# Designing a minibinder against Profftella YbeY

The target is the endoribonuclease YbeY from Profftella, or possibly one domain of it.

Target sequence: MLLSNHKKSLLLFVQYEDSRLKKFFPYALLKYWVKVALCSSAILTIRFVDIIEGQKLNYNYRKKKYATNILTFVYSKKNKPIHADIVLCVDVLQFEVKKYKKIIEEHVAHLIIHGILHAQGYCHKTTIEANKMKKNEIRLLKILNISNPYNNH

The site spans a sheet and its neighbouring helices. The target's strands present I43, T45, T72, F73, V74, H83, D85 and V87, with Y75 and K77 in an adjoining loop. Its helices contribute K56, L57, N60, Y61, R62, H114 and H118.

Starting binder, 87 residues: DDDDEQLELLKKAIGLYVGPVRDKKTGKTNNIYLKLEPKKPLTLSDIRKYKKFRKENADKSDKEFLKRIRKFAKENGFKVTPPKVKA

Modelled complex:
Amino acid sequence: MLLSNHKKSLLLFVQYEDSRLKKFFPYALLKYWVKVALCSSAILTIRFVDIIEGQKLNYNYRKKKYATNILTFVYSKKNKPIHADIVLCVDVLQFEVKKYKKIIEEHVAHLIIHGILHAQGYCHKTTIEANKMKKNEIRLLKILNISNPYNNH
Amino acid sequence: DDDDEQLELLKKAIGLYVGPVRDKKTGKTNNIYLKLEPKKPLTLSDIRKYKKFRKENADKSDKEFLKRIRKFAKENGFKVTPPKVKA
């Protein structure tokens, strides 16, 4: 079957290495969020991991001795189909929702959008870059009927 | 089935290998994230060779796995592309 050059396609794989949040984030919901955030064809894996794997990954790739909430591994280059892996650390997510009194569904939606934006070439190393990325996160979350996560600053 | 998912992924992305491998026997995971880009269209034989390679090397350290996957890529016509990592 021939695919049109104008057709946008998504291959999404979800790995529940840590399954504690599986009932909150079934495949269909994650696919919907990813589709809202994507601007081009993509091959993506979303992987939920525990703190042990999260710490190991953050050390191996960023030389940080702690686990972070999300890591995005980007293989694609600008102007190419998106190819990335998004890794979410369940323990850190649960800690953050408790600490900042967030809703787990909204927090994970925000972080997945954050990872997708990284996969599309956004960054936040400078103030200008951070503000641009933040504006796009807020816009995409609004499409999902999720309030601006930065208002609780 | 994981095999069918990997085959479908390779057909559409050509050269895609994404994420760590967990050794089902020991539970150990190598933490190597990289892409294998084929230099010519993949065949079923290529996919079977890669699956065998992954199984045979699931217990290797990250350093040893990286060395072996680079050798596998050279011998089988793949370019190795490391990721950019973002938090």

Every structure and binding effect described here is a computational prediction, not a measurement. Each candidate is made from, and compared with, the best design so far, which we call the template. Swaps always refer to binder residues.

## 1. L9R

The L9R variant shows essentially unchanged predicted binding. Leucine in the binder's first helix rests against target L11 and I43, whereas arginine finds no lasting partner. That hydrophobic contact seems to contribute little here, and we keep the starting design.

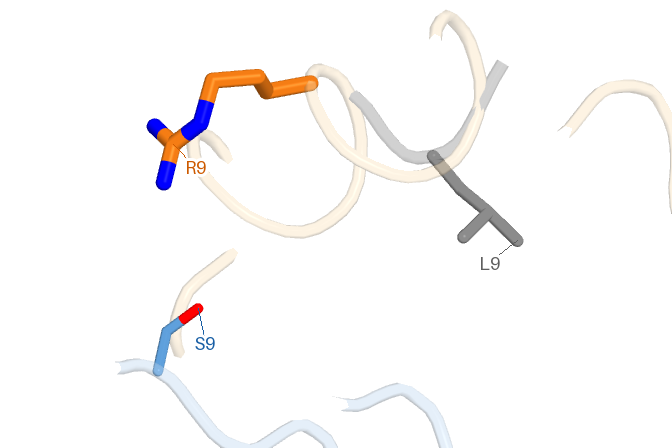
L9R near target S9, with the old binder overlaid on the new pose, the old side chain gray, the new one orange and target residues blue. Each close-up shows one of several predicted models, with close polar atoms joined by dashes; the description keeps to bonds found in a majority of the models.

## 2. R22G/N31D/Y33G

R22G/N31D/Y33G, compared with the template, produces looser predicted binding. In the template, binder R22 forms a salt bridge with target E17, binder N31 lies against target K56 and L57, and binder Y33 covers target L57, Y61, F73, D85 and V87. The candidate cannot be placed reliably. Stripping two large side chains from these loop positions plausibly costs both contact and rigidity, but no single swap can be blamed.

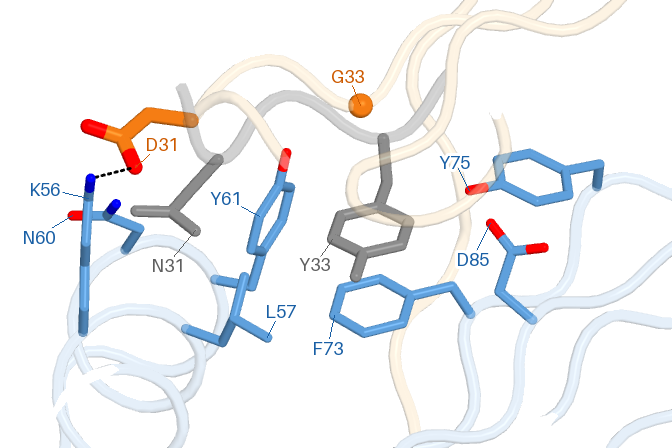
Y33G and N31D, with target K56, L57, Y61, F73 and D85.

## 3. N31Q/Y33F/V85M

With N31Q/Y33F/V85M, predicted affinity falls sharply. The swaps look mild: a longer amide at loop position 31, a lost hydroxyl at 33, and a longer hydrophobe where the binder's third strand meets target Y61, R62 and F73. Again no trustworthy pose emerges. The fit around target Y61 may be tight, though the three effects cannot be separated.

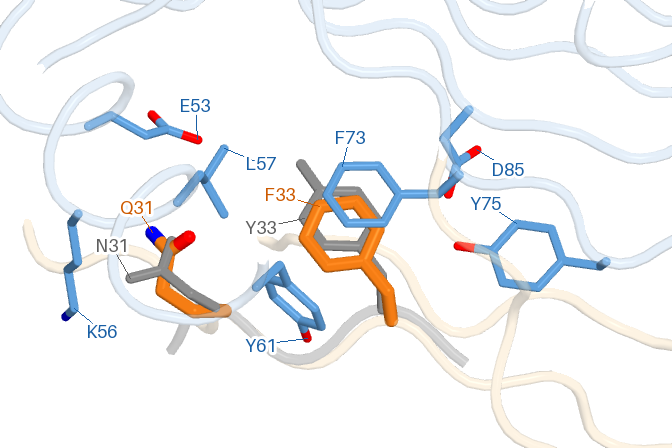
Y33F and N31Q, with target K56, L57, Y61 and F73.

## 4. K86Y

The model suggests that K86Y leaves affinity higher than before. This residue, in the binder's third strand, keeps its backbone pairing with target T72 and its contact with H118, and the ring now reaches target V74 too. A broad aromatic face probably covers that valine and histidine better than a flexible lysine does. Although binder A87 loses its backbone hydrogen bond to target H124, this becomes the template.

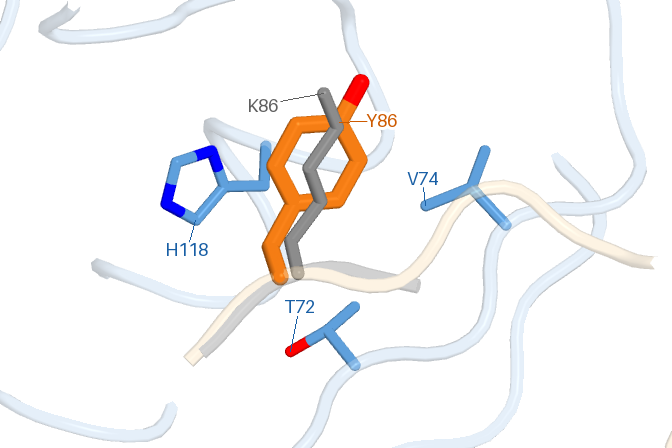
K86Y, with target T72, V74 and H118.

## 5. L9F/I14L/Y33N

The L9F/I14L/Y33N variant shows reduced predicted binding. Binder L9 only grazes target I43 in this template, and phenylalanine holds no contact. Loop residue 14 moves from target H83 to I43. Asparagine at 33 hydrogen-bonds to target Y61 and Y75 but gives up the ring's packing on L57 and D85. That lost coverage is a reasonable suspect, although the other swaps may contribute.

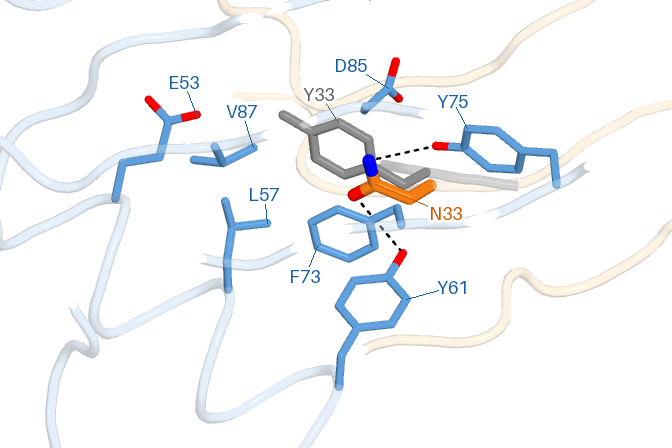
Y33N, with target L57, Y61, F73, Y75 and D85.

## 6. K84E

K84E produces about the same computed binding as the template. This residue in the binder's third strand pairs with target V74 through the backbone, which glutamate does just as well as lysine. That probably explains why reversing the charge matters so little. We retain K84.

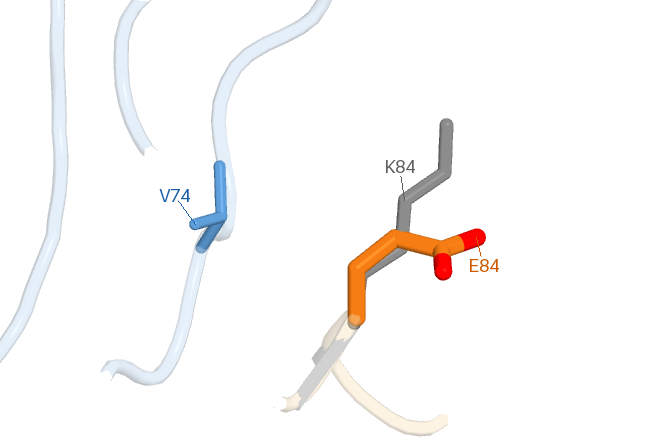
K84E beside target V74.

## 7. Y33N

With Y33N alone, predicted affinity falls. Asparagine keeps the backbone hydrogen bond to target Y61, still touches Y61 and F73, and adds a hydrogen bond to Y75. However, it no longer reaches target L57 or D85, and the binder shifts position. A new polar bond apparently cannot make up for a ring spread across this largely hydrophobic patch, so the tyrosine stays.

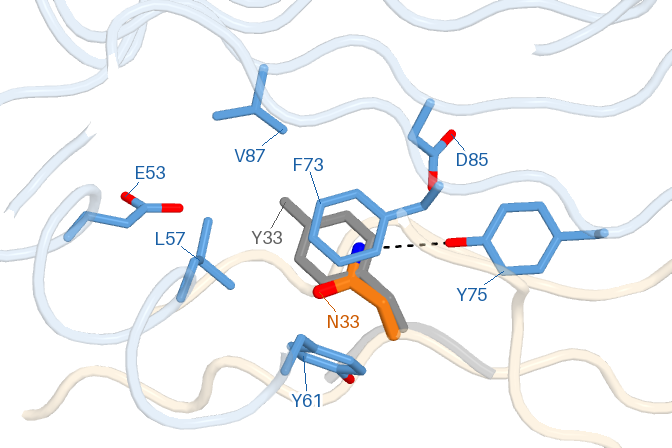
Y33N, with target L57, Y61, F73, Y75 and D85.

## 8. E37A

The model suggests that E37A leaves affinity roughly where it was. Glutamate in the binder's first strand only brushes target K77, and alanine has no steady contact. So marginal an encounter evidently offers little to lose, and the template is unchanged.

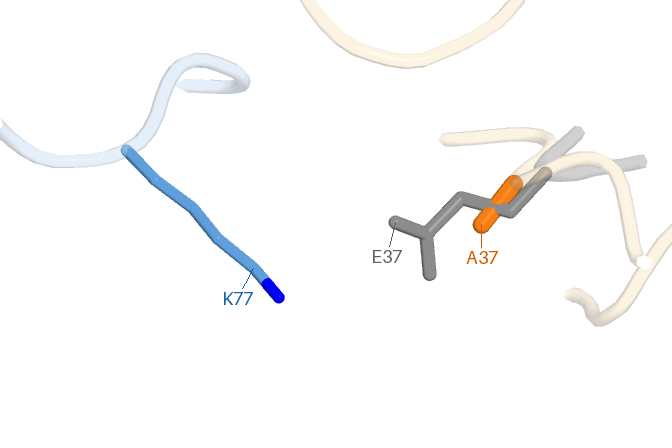
E37A near target K77.

## 9. Y17F

The Y17F variant shows little change in predicted binding. Either ring at this binder loop position lies against target Y75 and H83, so the hydroxyl appears dispensable. The swap is not carried forward.

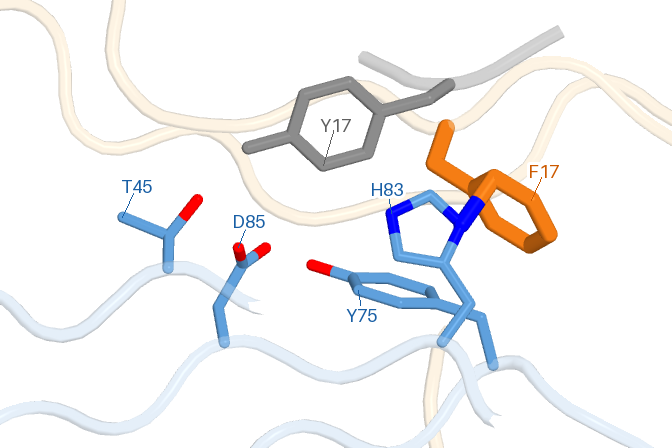
Y17F, with target T45, Y75, H83 and D85.

## 10. Y17R

Y17R, set against the template, produces tighter predicted binding. Arginine preserves the contacts with target Y75 and H83 and extends to target D85, forming a salt bridge. Its long side chain can thus pack much as the ring does while delivering a complementary charge, which is the likeliest source of the gain. Elsewhere, binder K12 meets target P81, and binder N31 hydrogen-bonds to target E53 and K56. This is the new template.

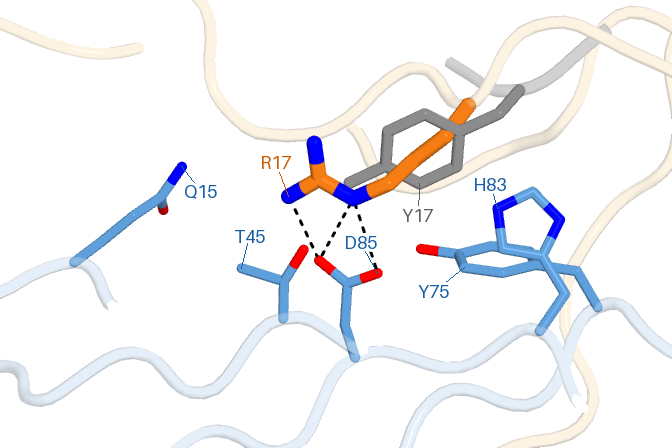
Y17R, with target Q15, T45, Y75, H83 and D85.

## 11. E5K/N31T/K35V

With E5K/N31T/K35V, predicted affinity rises. Binder residue 5, in the first helix, skims target K7 and S9 whichever charge it carries. Threonine at 31 stays against target K56 and L57, trading hydrogen bonds with E53 and K56 for one with N60 and a backbone bond to Y61. Valine at 35 touches target Y75 as lysine does, and its branched shape may better suit the binder's first strand. Binder I14 also settles onto target Y75 and K77. We cannot apportion the credit, and all three swaps enter the template.

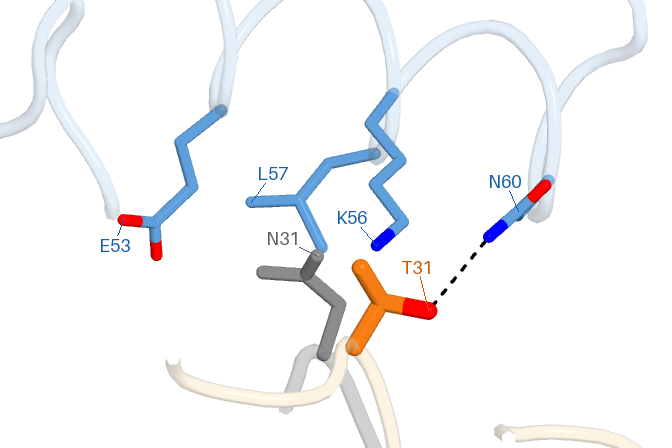
N31T, with target E53, K56, L57 and N60.

## 12. K5E/R17Y/T31H

The model suggests that K5E/R17Y/T31H leaves affinity far lower than before. Binder residue 5 remains peripheral. Tyrosine at 17 replaces the salt bridge to target D85 with a hydrogen bond. Histidine at 31 engages target E53 and K56, abandoning L57, N60 and Y61. Losing the charge pair fits what candidate 10 suggests, but the other swaps may share the cost.

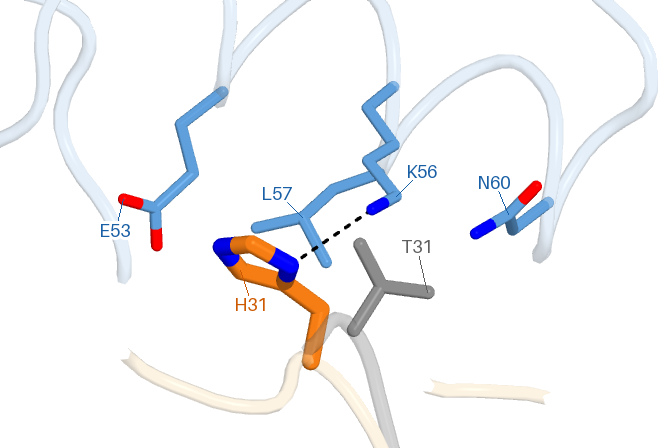
T31H, with target E53, K56, L57 and N60.

## 13. L34G

The L34G variant shows reduced predicted binding. Both leucine and glycine make only glancing contact with target Y75, so direct packing does not explain it. Glycine may loosen the binder loop right beside Y33. Binder E37 also loses a salt bridge it makes with target K77 in this template, while binder D62 gains one with target K56. We keep the leucine.

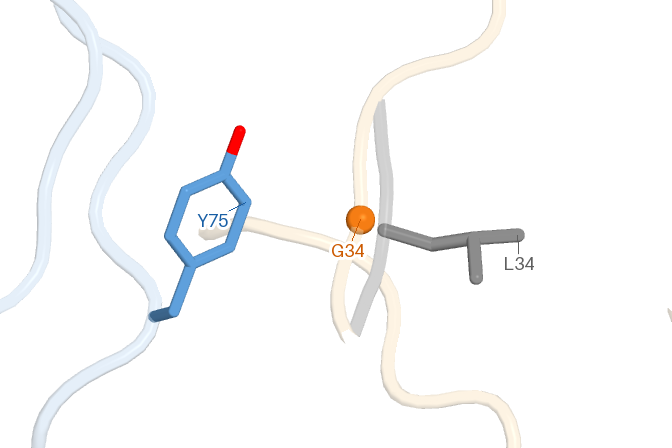
L34G near target Y75.

## 14. K5E/A13E/R17Y

K5E/A13E/R17Y produces much looser computed binding than the template. Glutamate at 5 drifts out of contact, glutamate at loop position 13 only skirts target K80 and P81, and tyrosine at 17 again forfeits the salt bridge to target D85. The contacts of the binder's first helix also rearrange. Candidate 12 shares K5E and R17Y, which casts suspicion on that pair without isolating either.

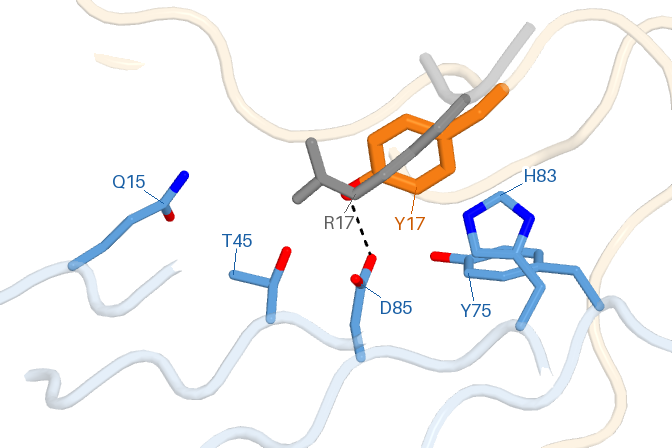
R17Y, with target T45, Y75, H83 and D85.

## 15. I14G

With I14G, predicted affinity holds about steady. The binder loop loses its contacts from this position to target Y75, K77 and H83, and binder T31 lets go of target L57, N60 and Y61. Meanwhile binder R17 moves against target Y75 and H83, and binder L10 against target I43, which may compensate. The template keeps I14.

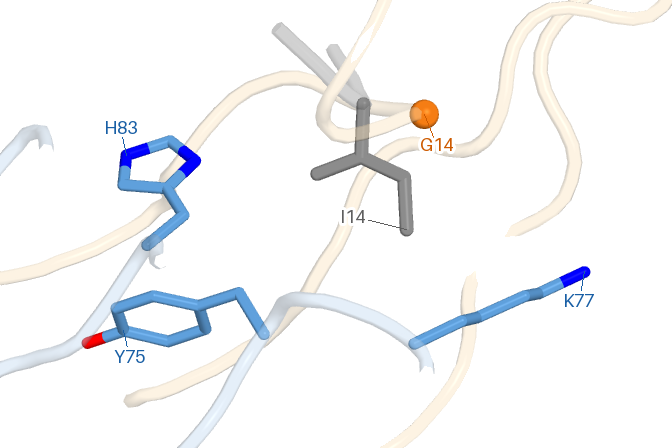
I14G, with target Y75, K77 and H83.

## 16. I32V

The model suggests that I32V leaves affinity lower than before. Either residue hardly meets target Y61, so the cause is probably indirect. Binder Y33 loses its contact with target V87, and binder R17 no longer packs against target D85. The extra methyl group may help support the loop that presents Y33, and isoleucine stays.

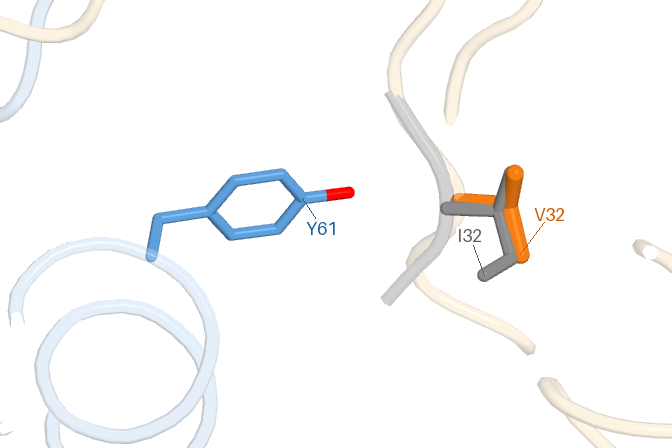
I32V near target Y61.

## 17. R17K/Y33E/Y86H

The R17K/Y33E/Y86H variant shows greatly reduced predicted binding. Lysine at 17 keeps the salt bridge to target D85 but loses arginine's packing on T45 and D85. Glutamate at 33 hydrogen-bonds to target Y75, yet leaves L57 and V87 and brings a negative charge close to D85. Histidine at 86 hydrogen-bonds to target H118 but loses V74. Each swap sacrifices packing, and charge repulsion may add to the damage, though their shares are unknown.

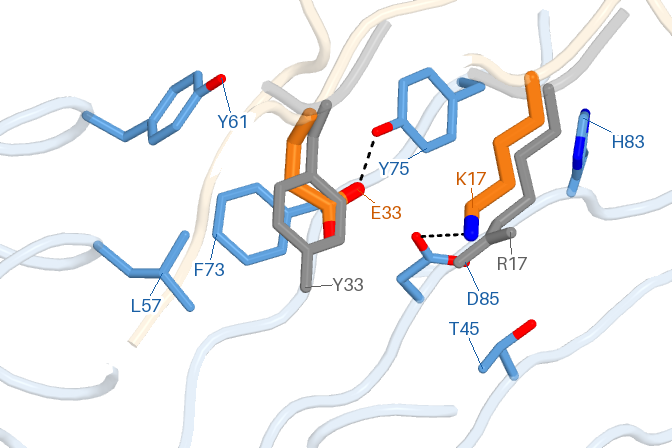
Y33E and R17K, with target T45, L57, Y61, F73 and D85.

## 18. T81K

T81K, compared with the template, produces looser predicted binding. Threonine in the binder's second strand scarcely reaches target Y75, while lysine puts a positive charge near target K77. Repulsion is the natural inference, particularly as binder K79 already sits close to the same lysine. We keep the threonine.

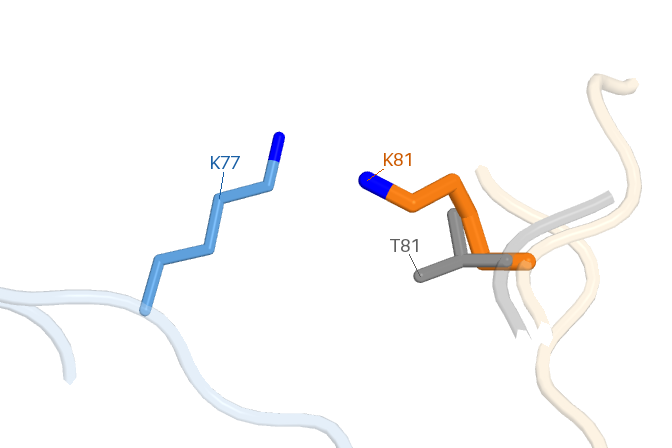
T81K near target K77.

## The resulting design

The best design overall is candidate 11, which carries E5K/Y17R/N31T/K35V/K86Y relative to the start. Its predicted binding is far better than the starting binder's, and its interface is modelled with confidence.

Final sequence: DDDDKQLELLKKAIGLRVGPVRDKKTGKTNTIYLVLEPKKPLTLSDIRKYKKFRKENADKSDKEFLKRIRKFAKENGFKVTPPKVYA

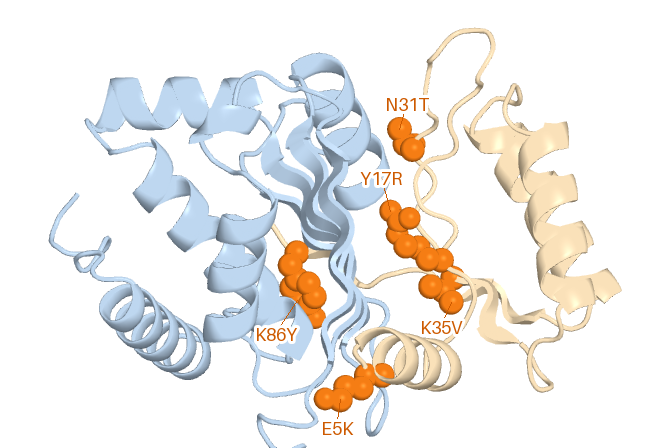
The final complex, with the target pale blue, the binder pale orange and the side chains that differ from the start as orange spheres.

## What this target wants

The predictions favor a large aromatic at binder position 33, with tyrosine spanning target L57, Y61, F73, D85 and V87. They favor arginine at binder 17, offering both charge and packing to target D85, and tyrosine at binder 86, covering target V74 and H118. Binder residues 84 and 86 pair with the target's strand through their backbones, with binder V85 between them resting on target Y61, R62 and F73.

Binder I32 and L34 seem worth keeping at full size, probably to support their loop. K5, T31 and V35 are supported only as a group. Binder positions 9, 14, 37 and 84 each tolerate the single swap tested there.

The predictions argue against trading the ring at binder 33 for a small polar side chain, and against adding positive charge near target K77. More tentatively, they also discourage an acidic residue facing target D85.